User: What surface does this minibinder cover on its target, a bacterial Peptidase A2 domain-containing protein?

Target: MAIDLRVVHGLPIVCIDVIFSGRQLHLENVLLDTGSAGTILDADKVAEIGVRPEGTDRTAIIHGVGGTEIVFTKWFDAVVLGDWTVSECKIEIGAMDYGIEIDGILGFDFIRTAGLIIDSNKMQVYATH

Starting binder: PPKRNTGLSPELEEAIIKGFEEKLRRKKIYGTELLSIELDFIQGEFRVVIVEYRAIYEGERRIGAVEVIVLPKKGLFRVLFAELFKEN

Reply: It covers strands bearing hydrophobic side chains, neighbouring loops rich in charged residues, and a short stretch of helix. The 88-residue binder meets them with its sheet and first helix. All structures and binding outcomes here are computed, not measured. Each mutant is compared with the parent, meaning the best design so far.

User: Describe the change in predicted affinity from F41N+L71V+F81S in the binder.

Reply: Predicted affinity falls. On binder strand 2, F41 lies against target P53, E54 and G55, whereas asparagine reaches only G55. On strand 5, F81 rests on target D44, which serine only grazes. V71, on strand 4, still meets target I61. Losing the aromatic rings may be the cost, though no replacement is isolated.

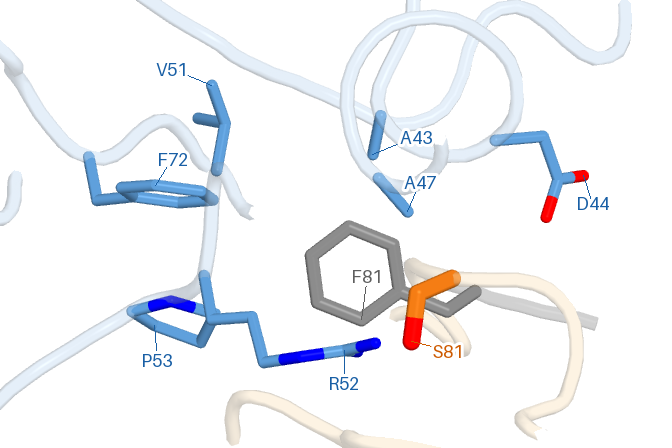
F81S beside target A43, D44 and A47, with the old side chain gray, the new one orange and target residues blue. Each close-up shows one of several predicted models, with close polar atoms joined by dashes; the description keeps to bonds found in a majority of the models.

User: Does binding go down with F41K+F46I+L76M?

Reply: Yes, predicted binding drops sharply. In the parent, F41 covers the target's P53 loop, F46 on strand 3 spans target T59, A60, I61 and I70, and L76 on strand 5 also meets I70. The mutant cannot be placed reliably, so its contacts are unknown.

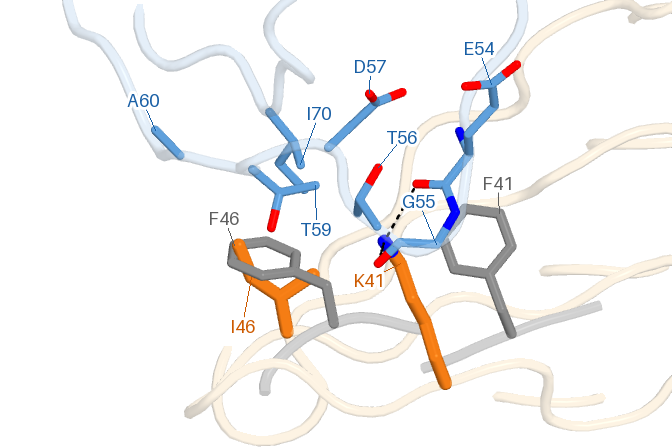
F46I and F41K near target E54, G55, T59 and I70.

User: Rate I42E as a modification.

Reply: Most likely neutral for predicted binding, so the parent stays. Neither isoleucine nor glutamate at this strand 2 position keeps in contact with the target.

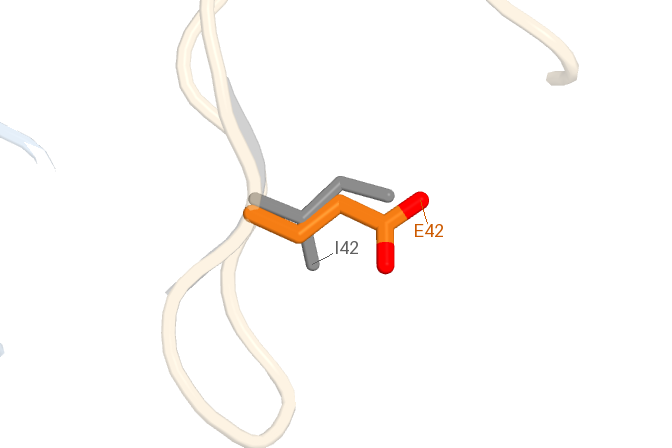
I42E, with no target residue near enough to draw.

User: What does I69S do to affinity?

Reply: Predicted affinity falls. I69, on binder strand 4, touches target I70 and F72, while serine keeps only I70. A small polar group probably suits this hydrophobic patch poorly, and a new hydrogen bond from binder Q43 to target T59 does not compensate.

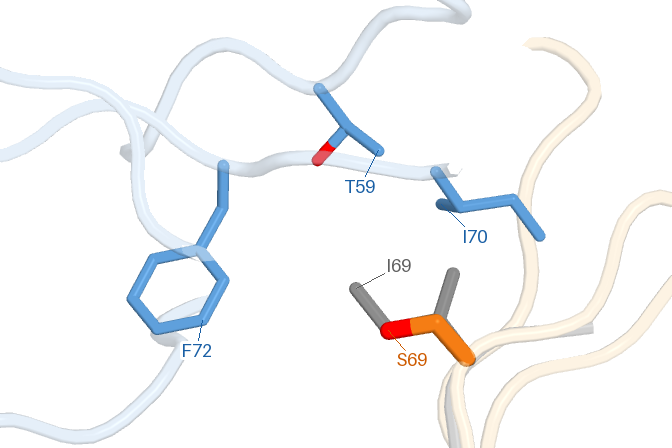
I69S beside target T59, I70 and F72.

User: Does D40H+E67A weaken binding?

Reply: No, predicted binding goes up, and this mutant becomes the parent. Alanine on strand 4 gives up E67's salt bridge to target R52 and its contact with P53. Position 40, on strand 2, has no lasting contact either way. Meanwhile, binder L80 gains a backbone-to-backbone hydrogen bond with target D44, and binder K27 settles against D44. The binder may seat better there, but neither replacement can take the credit alone.

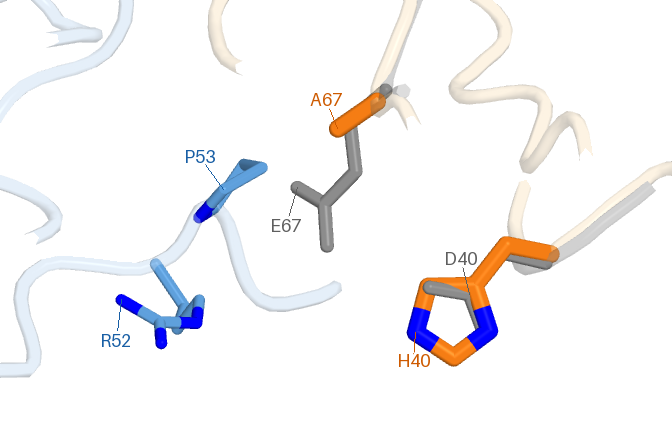
E67A and D40H, with target R52 and P53.

User: How would you rate F81L?

Reply: Harmful, the predictions suggest. In this parent, F81 reaches target A43, D44, A47, R52 and P53. Leucine keeps only A43, and binder L80 loses its hydrogen bond to D44. The smaller side chain seems to fill this site less well.

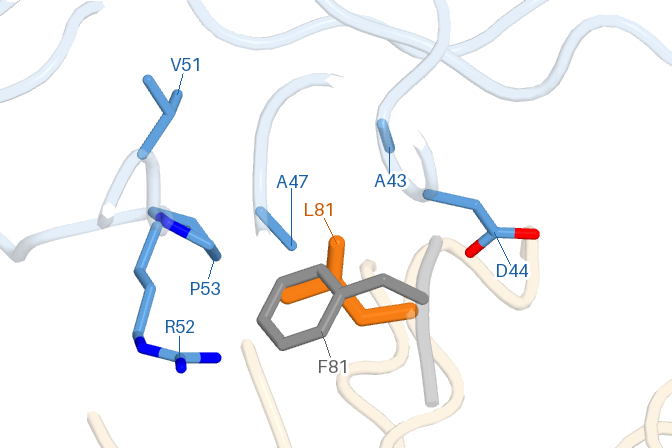
F81L among target A43, D44, A47, R52 and P53.

User: Describe the effect of L34F+R47S+F81L.

Reply: Modelled affinity falls. Binder positions 34 and 47, on strands 2 and 3, have no stable target contact before or after. L81 touches only target D44, and the L80 hydrogen bond disappears again, so F81L could account for the decline.

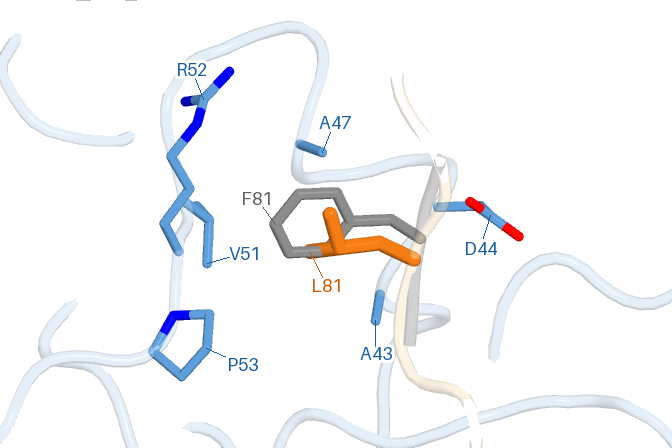
F81L with target D44 and its neighbours A43 and A47.

User: Is binding lower after R26K+I42E+F46N?

Reply: Yes, it is predicted to be lower. R26, on binder helix 1, forms a salt bridge with target D97 that lysine fails to keep despite its matching charge. N46 hydrogen-bonds to target T59 but surrenders the ring's broad contact with T59, A60, I61 and I70. I42E still makes no contact and is neutral alone in the earlier parent, which points toward the other two replacements.

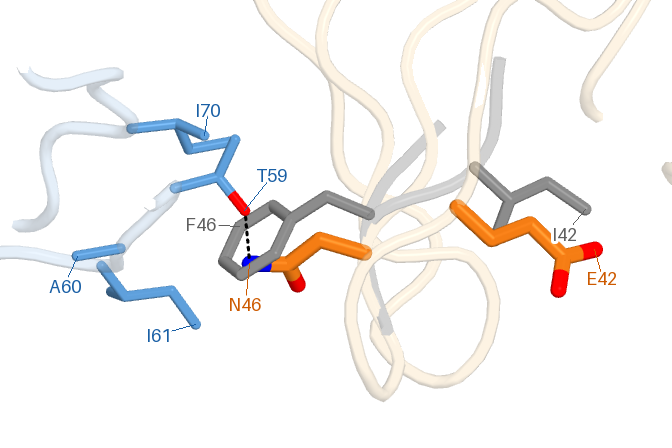
F46N and I42E, with target T59, A60, I61 and I70.

User: Rate R78S+V79W.

Reply: Very harmful to predicted binding. R78, on binder strand 5, hydrogen-bonds to the backbone of target T68, pairs with E69's charge and lies along I70 and A95. Serine loses both polar links and merely brushes the rest. Next door, valine and tryptophan alike only skim the target. Losing arginine is the likelier cause, although tryptophan's bulk may contribute.

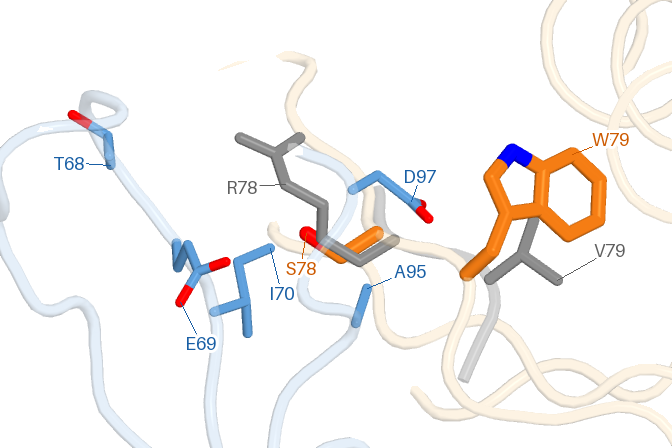
R78S and V79W near target T68, E69, I70 and A95.

User: How does affinity change with F41E?

Reply: Predicted affinity falls steeply, and no dependable bound arrangement emerges. This mutant isolates binder position 41, where the ring covers target P53, E54 and G55. Glutamate plausibly both removes that packing and brings a negative charge near E54.

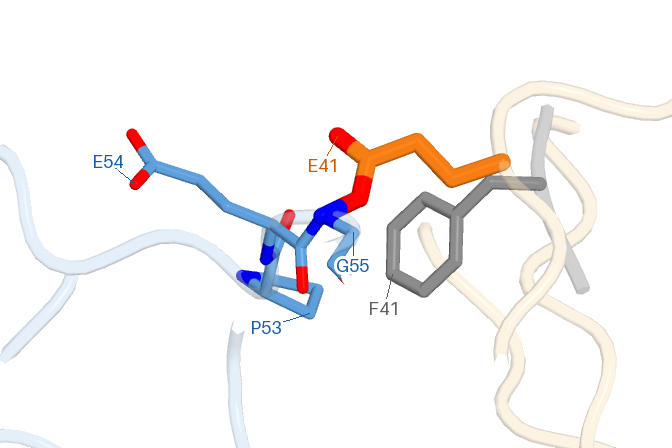
F41E beside target P53, E54 and G55.

User: Does Q43L+F46I reduce binding?

Reply: Yes, computed binding goes down. Q43, on binder strand 2, hydrogen-bonds to the backbone of target D57. Leucine's side chain cannot, and instead leans on target G55 and T59. I46 retains only T59 from the ring's patch. Hydrophobic character alone seems insufficient, though the two effects cannot be separated.

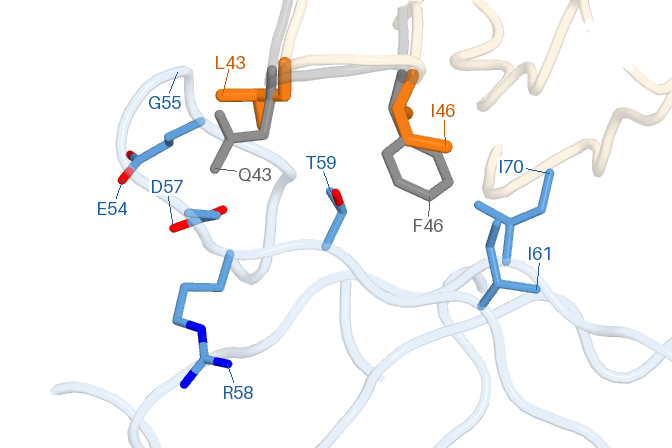
Q43L and F46I near target G55, D57, T59, I61 and I70.

User: How does A67Y+L76I+F81L rate?

Reply: Beneficial in the predictions, and all three replacements pass into the parent. Y67 lies against target R52 and P53, where alanine makes no lasting contact. I76 keeps target I70 but loses T68, and L81 touches only target D44. Since F81L alone is unfavorable, the gain presumably depends on its companions. Tyrosine may cover the surface that F81 vacates.

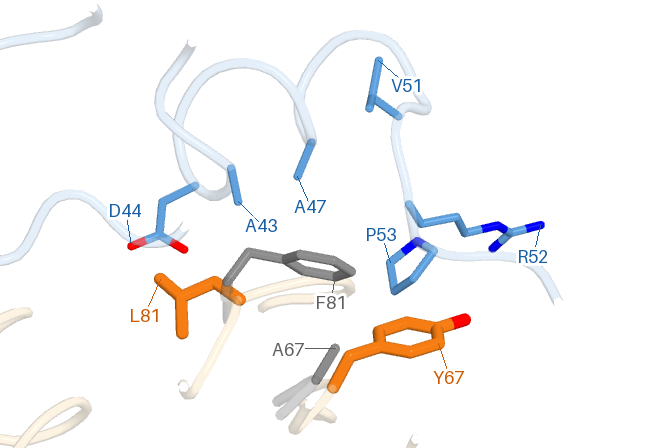
F81L and A67Y near target D44, R52 and P53.

User: Describe what F41H+Q43F+L81K does to affinity.

Reply: Predicted affinity falls a long way. The parent uses these positions to cover the target's P53 loop, hydrogen-bond to D57 and touch D44. The mutant's placement is too uncertain to describe new contacts or single out a cause.

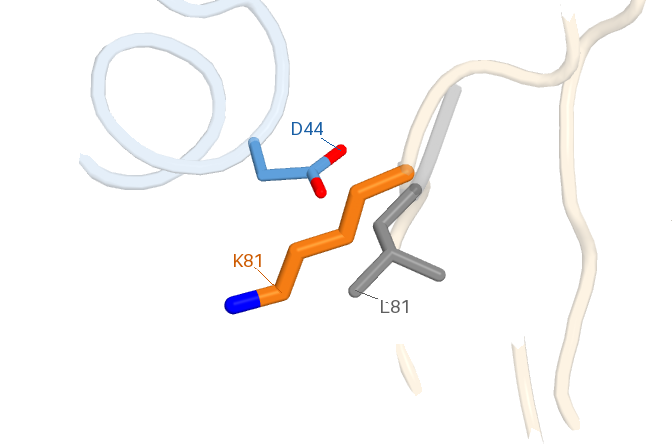
L81K beside target D44.

User: Does binding go down with F20S?

Reply: No, predicted binding rises, and S20 joins the parent. Neither residue at this helix 1 position holds a target contact, so the effect appears indirect. Binder K23 now rests against target D44 and binder L80 regains its backbone hydrogen bond there, although binder R78 loses its salt bridge to target E69. Removing the ring may let helix and sheet settle differently.

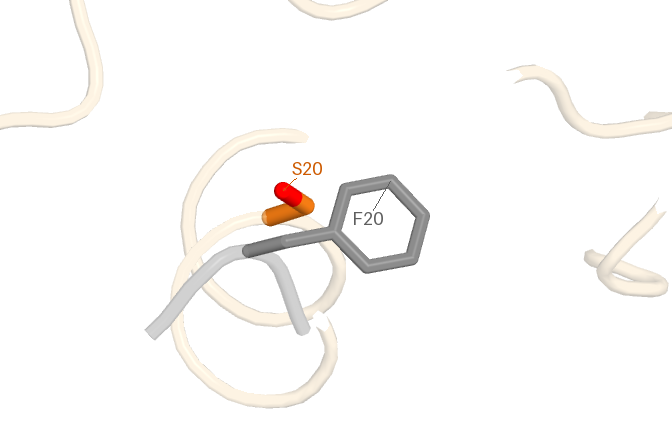
F20S, with no target residue within drawing distance.

User: Rate F46W.

Reply: Most likely harmful to modelled binding. Tryptophan touches the same target residues as phenylalanine, but binder L71 loses target I61, binder R78 loses its hydrogen bond to T68, and binder K23 no longer nestles against D44. The larger ring may nudge the binder out of position.

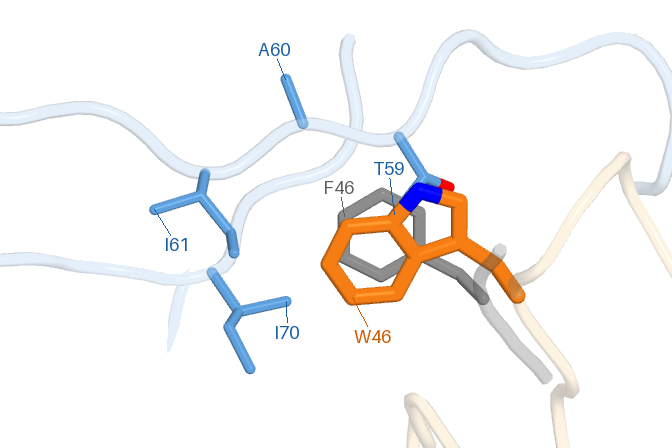
F46W against target T59, A60, I61 and I70.

User: What change in affinity follows L81N?

Reply: Predicted affinity falls. In this parent, L81 contacts target D44, A47 and R52. Asparagine, similar in size but polar, loses R52, suggesting that this site prefers a nonpolar surface.

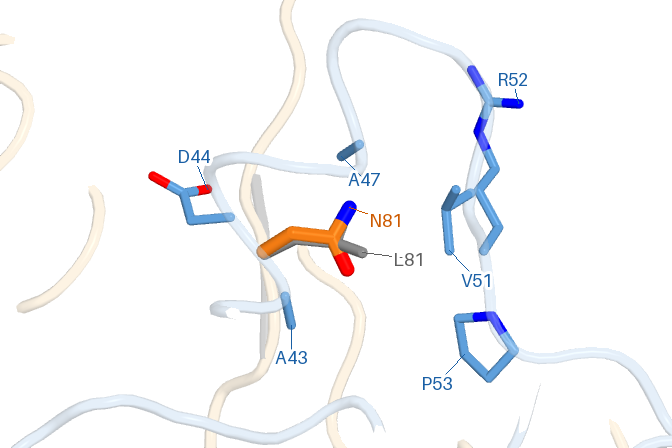
L81N near target D44, A47 and R52.

User: Is binding weaker with K23Y+K27Y+E83R?

Reply: Yes, it is predicted to be much weaker. Both helix 1 lysines form salt bridges with target D44, whereas Y23 offers a hydrogen bond and Y27 hardly reaches it. On strand 5, E83R turns a salt bridge with target R52 into a close approach of positive charges. Lost charge complementarity is the likely explanation, with each replacement's share unknown.

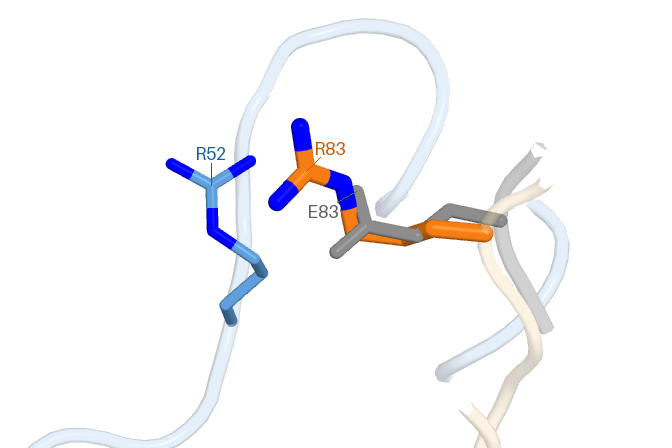
E83R beside target R52.

User: Which design is best overall?

Reply: The one carrying F20S+D40H+E67Y+L76I+F81L relative to the start. Its predicted binding is far better, and its interface is modelled with confidence.

Final binder: PPKRNTGLSPELEEAIIKGSEEKLRRKKIYGTELLSIELHFIQGEFRVVIVEYRAIYEGERRIGAVYVIVLPKKGIFRVLLAELFKEN

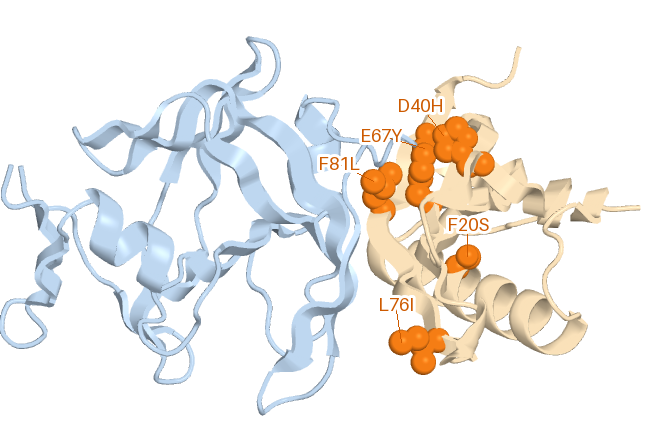
The final complex, with the target pale blue, the binder pale orange and side chains that differ from the start as orange spheres.

User: What does this target want from a binder?

Reply: The predictions favor a hydrophobic sheet face bordered by matching charges. Phenylalanine is the best residue tried at binder position 41, over the target's P53 loop, and at 46, over target T59 to I61 and I70. Binder I69 suits the surface at target I70. Position 81 prefers a sizeable nonpolar side chain near target D44, and leucine serves in designs where Y67 covers target R52 and P53.

Around that face, the favored design pairs binder K23 and K27 with target D44, binder R26 with target D97, and binder E83 with target R52. Binder Q43 and R78 hydrogen-bond to the target backbone at D57 and T68, while the backbone of binder L80 and A82 engages target D44.

The predictions argue against glutamate at binder 41, tryptophan at 46, serine at 69 and asparagine at 81. Combined mutants also caution against shrinking F46, removing R78, or disrupting the charge pairs at target D44 and R52.